# Nanobody design review: an Actinomycetes NUDIX hydrolase

The target, a NUDIX hydrolase from Actinomycetes: MVRRADGRVLCIRRRDDGTWQIPGGVLEAGEHIPAGLRREVLEETGLAVEPVRLTGVYLNVVRNVVALVFACRLASDAGEASTQTEESAEISWLTLDEIRQRSVPAFAIRVLDACADNAETAIRSHDGLNLIAAGLEGSIADAS

The starting nanobody, numbered sequentially rather than by an antibody scheme: EVQLVESGGGLVQAGGSLRLSCVASGINVENSLMAWYRQPPGNERDWVATIAGYLMYYADSVKGRFTVSRDNAKNTLYLQMNSLEPEDTATYYCWDKLNQIWGQGTLVTVSS

Predicted complex (target, then binder):
Amino acid sequence: MVRRADGRVLCIRRRDDGTWQIPGGVLEAGEHIPAGLRREVLEETGLAVEPVRLTGVYLNVVRNVVALVFACRLASDAGEASTQTEESAEISWLTLDEIRQRSVPAFAIRVLDACADNAETAIRSHDGLNLIAAGLEGSIADAS
Amino acid sequence: EVQLVESGGGLVQAGGSLRLSCVASGINVENSLMAWYRQPPGNERDWVATIAGYLMYYADSVKGRFTVSRDNAKNTLYLQMNSLEPEDTATYYCWDKLNQIWGQGTLVTVSS
Repeated sequence: MVRRADGRVLCIRRRDDGTWQIPGGVLEAGEHIPAGLRREVLEETGLAVEPVRLTGVYLNVVRNVVALVFACRLASDAGEASTQTEESAEISWLTLDEIRQRSVPAFAIRVLDACADNAETAIRSHDGLNLIAAGLEGSIADAS
Repeated sequence: EVQLVESGGGLVQAGGSLRLSCVASGINVENSLMAWYRQPPGNERDWVATIAGYLMYYADSVKGRFTVSRDNAKNTLYLQMNSLEPEDTATYYCWDKLNQIWGQGTLVTVSS
């Protein structure tokens, strides 16, 4: 998550499904987490960034995928964002309200958590669309 | 098992309209991220529209002409296609992102 001084957040619109999210991707084999984050943001947006703080950890319970979200700053020599890339149909600096309106709940919450006024790292589960409780309320229903 | 079955394709004159249906089984369309794709003859499959909860997304080439929707009671996804152009000629597929499942496709032909 990269946030500008005016409070706008760097976002991409995916070419493959049209959804809006913060830039990111899959860590490659043998790749360290900060290096993978820098690589993915550069590939998707053309911007060089540095990770500052882990802001949240998100489990997709359907895909069994764990996402790590970092608050980042622009590198001191970062250029302008690309208008598009091979993976991103659109790259834009969105307000929090625009993110709430354009992103699915499971992805919008990642930005809201990273923008919260505390240093606590969020830990959440989702199904790829909505946030879900981590099975606590479901223990009686699971008696089937 | 998740299955998606498209229907409603056919031949239509340019400027005409069609409504495609995608009947789902094994999932609940209300709680799914679903999309329409199209494959023009001899070309790659292209994204058309996505529905996720209350959110609808459209490719620029179809924005304002196509509308994605769903009927939760029938567990069916729709694509309303208006102001059709010859360039809209393709096999149309529905897709469930969360389970990575495709339908078999329905052919739409738009004649000039």

Every structure and binding outcome here was computed, not measured.

## 1. S32G and L55M

With S32G in CDR1 and L55M in CDR2, the predicted complex seemed more loosely bound than the starting design, which remained the baseline. The mutations removed a hydroxyl side chain and made a branched hydrophobic one more flexible. Neither design was placed reliably on the target, so contacts could not explain the decline.

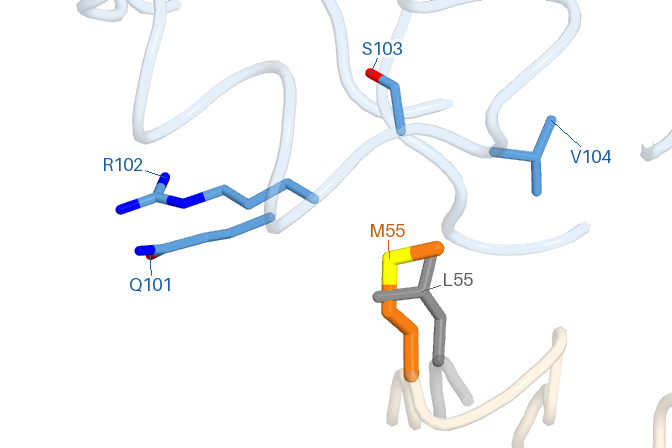
L55M near target Gln101 to Val104, with the old side chain gray, the new one orange and target residues blue. Here and below, any dashes link polar atoms that lie close in one sampled model; a bond that most other predictions lack is treated as absent in the text.

## 2. K97E

The K97E variant was predicted to bind less avidly than the baseline and was dropped. It turned a positive CDR3 charge negative. The target may prefer a cation there, but no dependable binding geometry was available to show why.

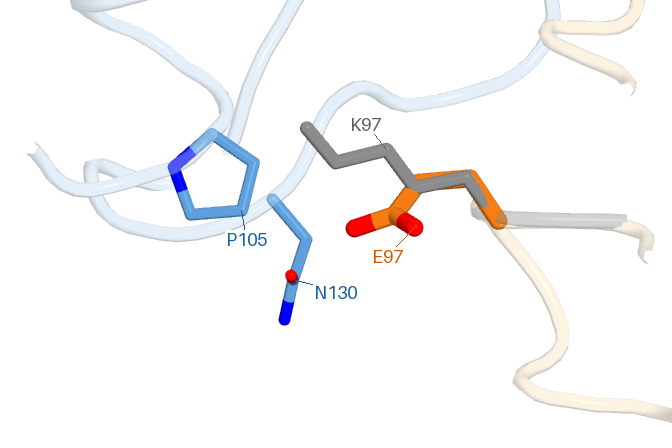
K97E near target Pro105 and Asn130, with the old binder overlaid on the new pose.

## 3. G53F and L55Y

Per the model, G53F with L55Y probably impaired recognition of the target, and neither was kept. Both put aromatic rings into CDR2, but the binder's placement stayed uncertain, leaving the loss unexplained.

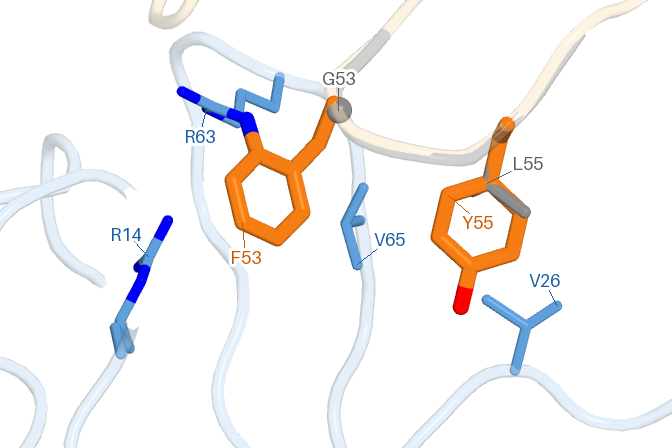
G53F and L55Y near target Arg14, Val26, Arg63 and Val65, with the old binder overlaid on the new pose.

## 4. Q100D

The short version for Q100D: far better predicted binding, and a new baseline. The binder now adopted a credible pose, with CDR3 Asp100 grazing target Arg63. A carboxylate near an arginine may have supplied electrostatic attraction, although so light a contact hardly explained so large a gain.

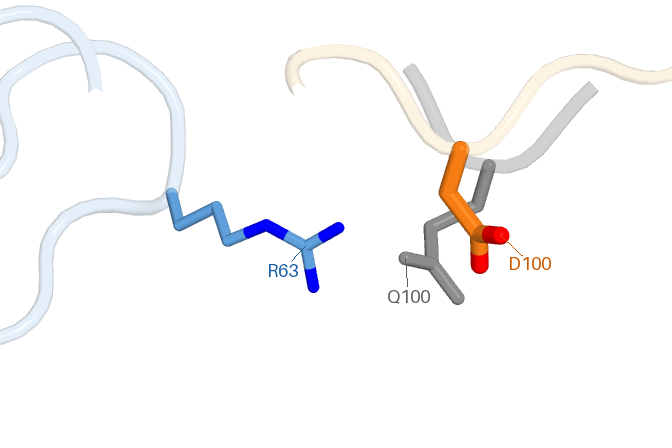
Q100D beside target Arg63.

## 5. G53M

The G53M change seemed to hurt predicted binding and was discarded. CDR2 Gly53 had only brushed target Leu129, whereas methionine rested against both Leu129 and Pro105. Binder Asp60 gained a salt bridge to target Arg13, but binder Thr50 lost its packing against target Asp17, and binder Lys97 its salt bridge to target Asp16. The added bulk may have shifted the binder off that acidic loop.

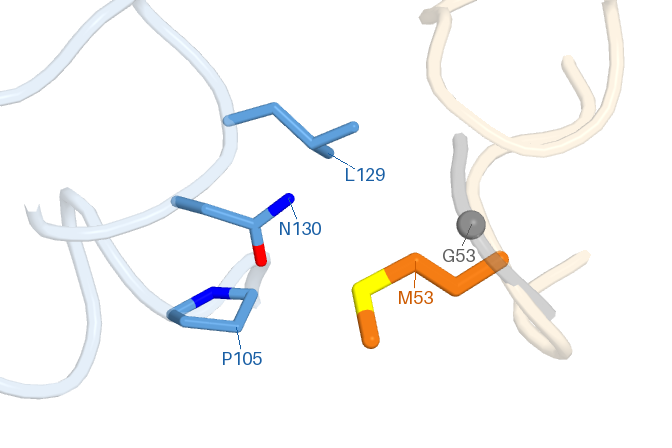
G53M with target Pro105, Leu129 and Asn130.

## 6. Y57F

With Y57F, the modelled complex seemed just as tightly bound, and Tyr57 stayed. This CDR2 tyrosine lay against target Gly18 and Thr19 and hydrogen-bonded to the backbone of target Arg102. Phenylalanine kept the packing and traded the bond for close contact with Arg102, while binder Leu55 slipped off target Val104. The ring apparently mattered more than its hydroxyl.

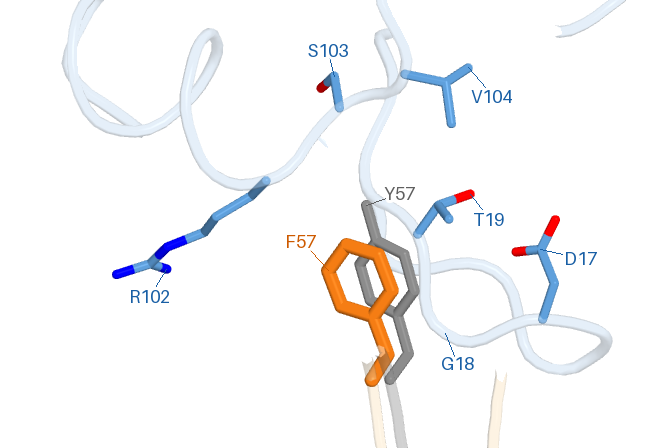
Y57F with target Asp17 to Thr19 and Arg102 to Val104.

## 7. L33N, T50Y, G53R and L98W

The variant carrying L33N, T50Y, G53R and L98W was expected to bind far less avidly than the baseline and was rejected. Binder Leu33 had lightly touched target Asp17, Val104 and Leu129, binder Thr50 had hydrogen-bonded to the Asp17 backbone, and binder Leu98 had leaned on target Gly128. No reliable pose survived. The larger side chains may have crowded the interface, but none could be singled out.

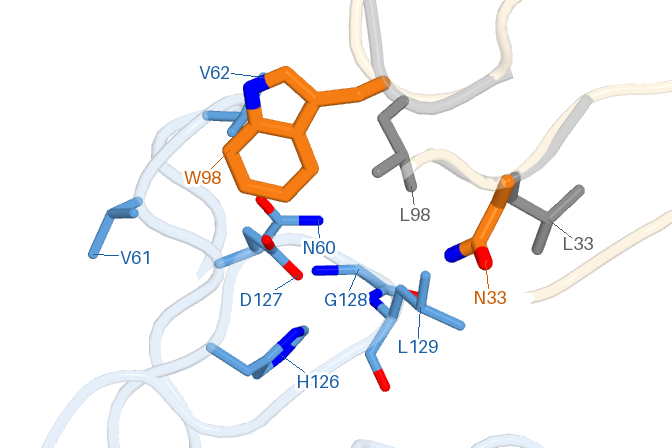
L98W and L33N, overlaid on the earlier pose, near target Asn60 to Val62 and His126 to Leu129.

## 8. L55K

Per the model, L55K probably left recognition intact, and the baseline was unchanged. Binder Leu55 had made hydrophobic contact with target Val104. Lysine instead lay along target Gln101 and hydrogen-bonded to the backbone of target Arg100 and Ser103. An amine suits the exposed carbonyls at a helix end, which plausibly offset the lost contact.

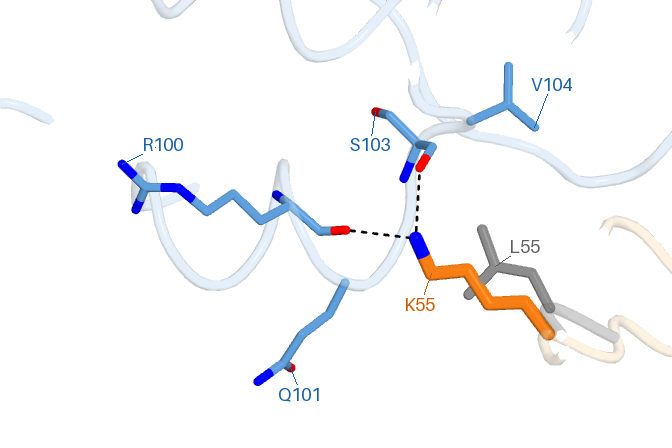
L55K with target Arg100, Gln101, Ser103 and Val104.

## 9. S32T, L33M, A52G and Y57R

In short, S32T, L33M, A52G and Y57R gave far worse predicted binding, and none was retained. Binder Ser32, Leu33 and Ala52 had all skimmed target Leu129, and the variant could no longer be placed with confidence. Replacing the binder's Tyr57 ring with a positive charge beside target Arg102 was a plausible cause, though not one tested alone.

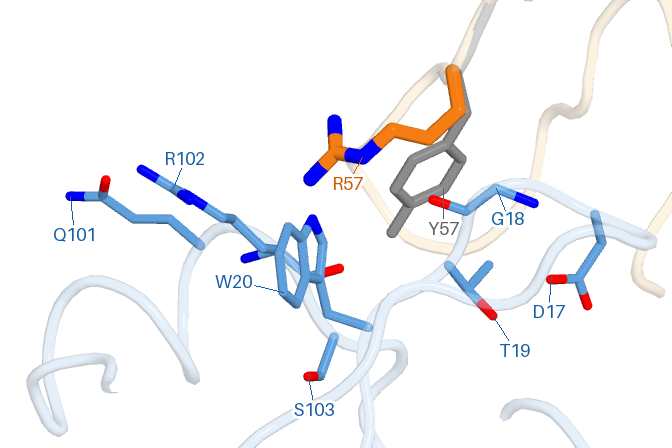
Y57R, overlaid on the earlier pose, near target Asp17 to Trp20 and Gln101 to Ser103.

## 10. L33V, L55Q, Y57A and K97T

Together, L33V, L55Q, Y57A and K97T seemed to hurt modelled binding badly, so the baseline stood. Binder Lys97, despite lying near the positive target Arg14, had formed salt bridges to target Asp16 and Asp17. Threonine could not supply that charge, and alanine removed the binder's Tyr57 ring. These losses may jointly explain why no trustworthy pose emerged.

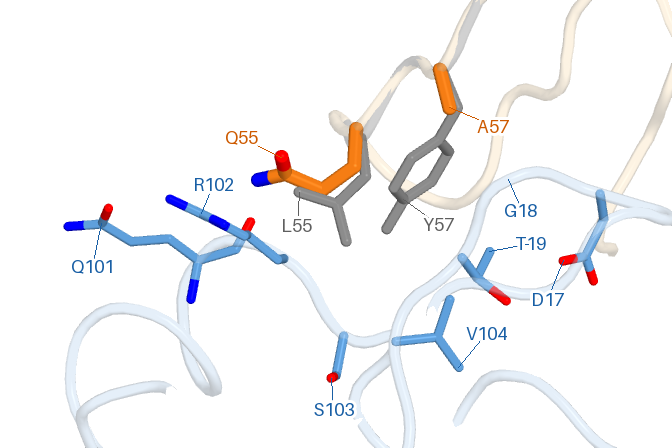
L55Q and Y57A, overlaid on the earlier pose, near target Asp17 to Thr19 and Gln101 to Val104.

## 11. M56L and D100Q

With M56L and D100Q, the computed complex seemed more loosely bound, and the pair was dropped. CDR2 position 56 made no consistent target contact before or after. Binder Gln100 sat more closely against target Arg63 than aspartate had, but binder Lys97 lost its backbone hydrogen bond to that arginine and its salt bridge to target Asp16. Binder Thr50 also lost its packing against target Asp17. Aspartate may therefore have helped by positioning neighboring contacts.

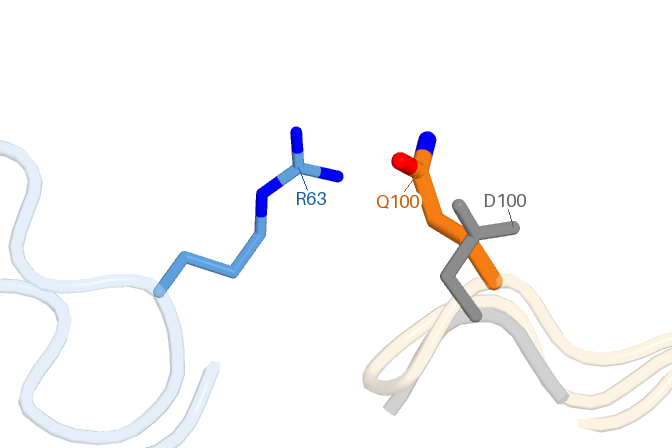
D100Q beside target Arg63.

## 12. T50S, L55I, Y57S and D100G

The variant with T50S, L55I, Y57S and D100G was predicted to bind far less avidly and was set aside. It removed a methyl group near target Asp17, the ring over target Gly18 and Thr19, and the charge near target Arg63, while reshaping the side chain facing target Val104. The pose became uncertain, perhaps through the accumulated losses.

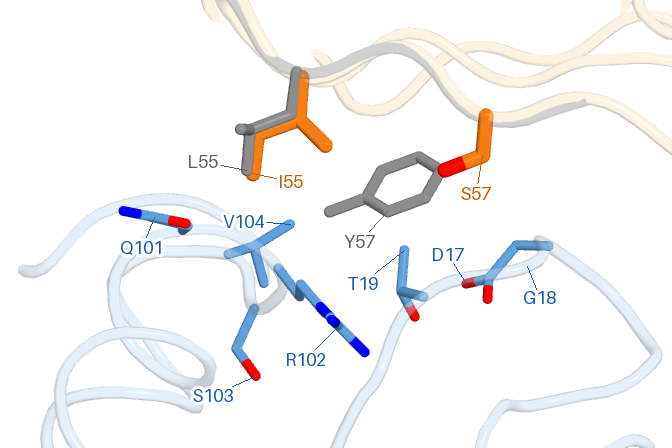
L55I and Y57S, overlaid on the earlier pose, near target Asp17 to Thr19 and Gln101 to Val104.

## 13. L33F and L55K

Per the model, L33F with L55K probably enhanced recognition, and both joined the baseline. CDR1 Phe33 pressed against target Asp17, Thr19, Val104 and Leu129, a patch leucine had scarcely reached. Binder Lys55 again exchanged target Val104 for the backbone of Arg100 and Ser103. Binder Leu98 gained contact with target Leu129, although binder Lys97 lost its bridge to target Asp16. Since L55K alone had been neutral, the gain probably came from the ring filling this patch, possibly aided by the lysine.

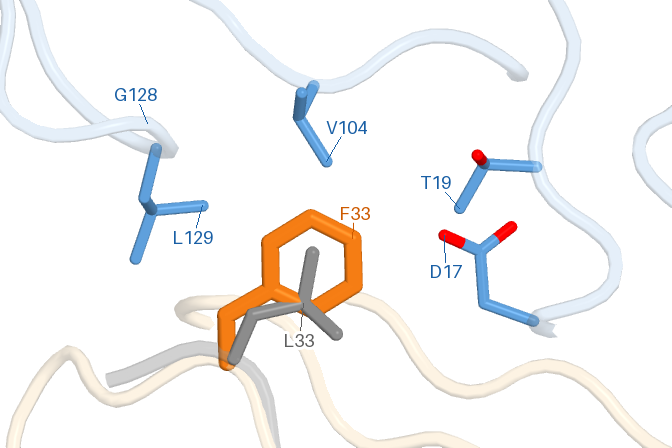
L33F with target Asp17, Thr19, Val104, Gly128 and Leu129.

## 14. S32I, F33V, K55R and K97Q

The prediction for S32I, F33V, K55R and K97Q: far worse binding, so none was adopted. No convincing pose remained. Valine lacked the reach of binder Phe33, and glutamine could not replace the salt bridge from binder Lys97 to target Asp17. Either loss could have contributed, as could the other mutations.

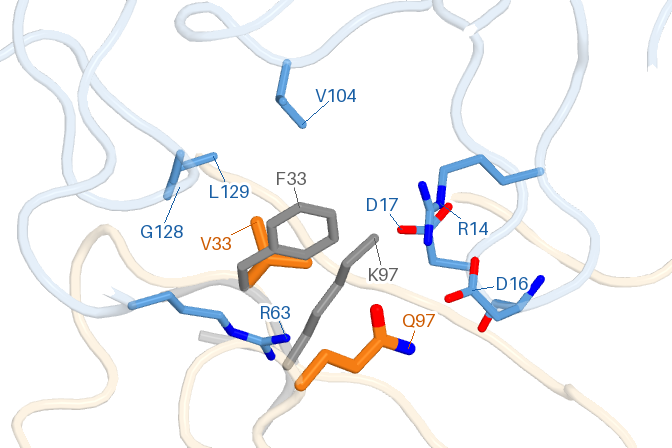
K97Q and F33V, overlaid on the earlier pose, near target Arg14, Asp16, Asp17, Arg63, Val104 and Leu129.

## 15. F33V and T50S

The F33V and T50S changes seemed to hurt predicted binding severely and were discarded. Of phenylalanine's partners, binder Val33 kept only target Leu129, which binder Leu98 no longer pressed against. Binder Ser50 preserved the hydrogen bond to the target Asp17 backbone but lost threonine's packing there. That bond apparently could not compensate for a looser fit.

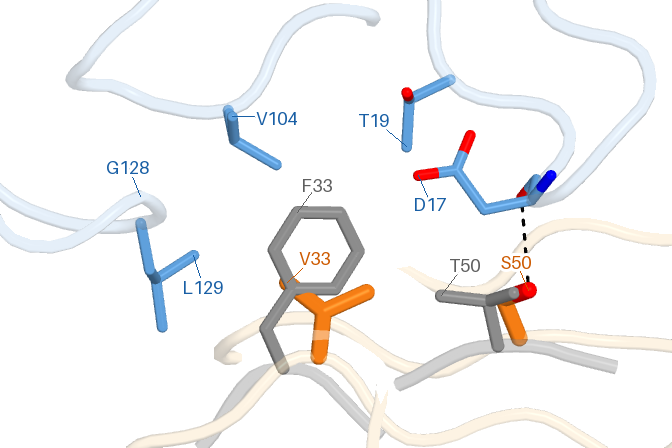
F33V and T50S with target Asp17, Thr19, Val104, Gly128 and Leu129.

## 16. N28T, M34L, Y54D and M56L

With N28T, M34L, Y54D and M56L, the modelled complex seemed more tightly bound, and all were kept. None of these CDR1 and CDR2 positions touched the target consistently, before or after. Binder Lys55 exchanged its hydrogen bond to the target Ser103 backbone for packing against that residue. The contacts did not explain the gain, which may have reflected loop shape or overall charge.

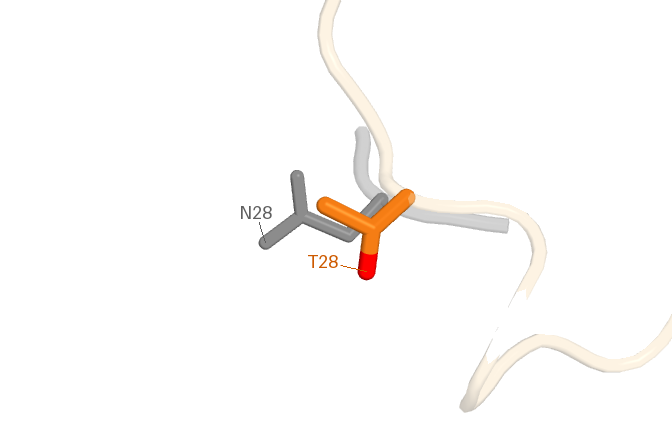
N28T, with no target residue close enough to be drawn.

## The final design and what the target favors

Variant 16 was the best overall, with far better predicted binding than the start and a moderately confident interface. It carried N28T, L33F, M34L, Y54D, L55K, M56L and Q100D.

Final sequence: EVQLVESGGGLVQAGGSLRLSCVASGITVENSFLAWYRQPPGNERDWVATIAGDKLYYADSVKGRFTVSRDNAKNTLYLQMNSLEPEDTATYYCWDKLNDIWGQGTLVTVSS

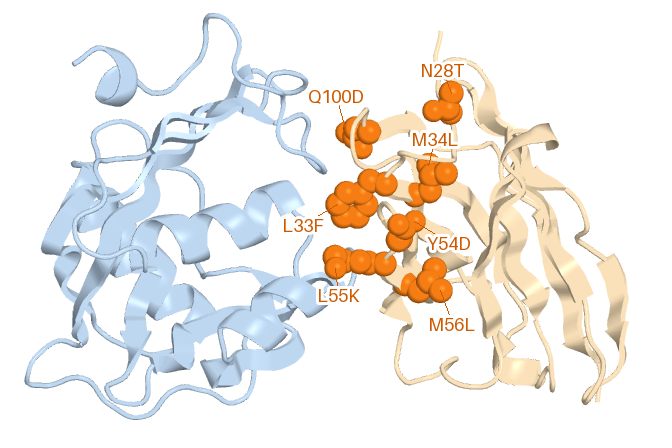
The final complex, with the target pale blue, the binder pale orange and side chains that differ from the start as orange spheres.

The predictions favored a binder that enclosed the target's acidic Asp16–Asp17 loop. Binder Lys97 supplied a positive charge for Asp17, and binder Thr50 a hydroxyl and a snug methyl group. Framework Tyr37 and Trp47 also lay against the loop, though neither was varied.

Around that loop, the models favored aromatic rings at binder position 33, spanning target Thr19, Val104 and Leu129, and at position 57, where tyrosine and phenylalanine served about equally. Binder Leu98 covered target Gly128 and Leu129. Aspartate was preferred to glutamine at binder position 100, near target Arg63, while position 55 accepted leucine or lysine.

The predictions argued against bulk at binder position 53, shrinking positions 33 and 50, removing the ring at 57 and losing the positive charge at 97. Most of those warnings came from combined mutations, with only G53M and K97E tested alone.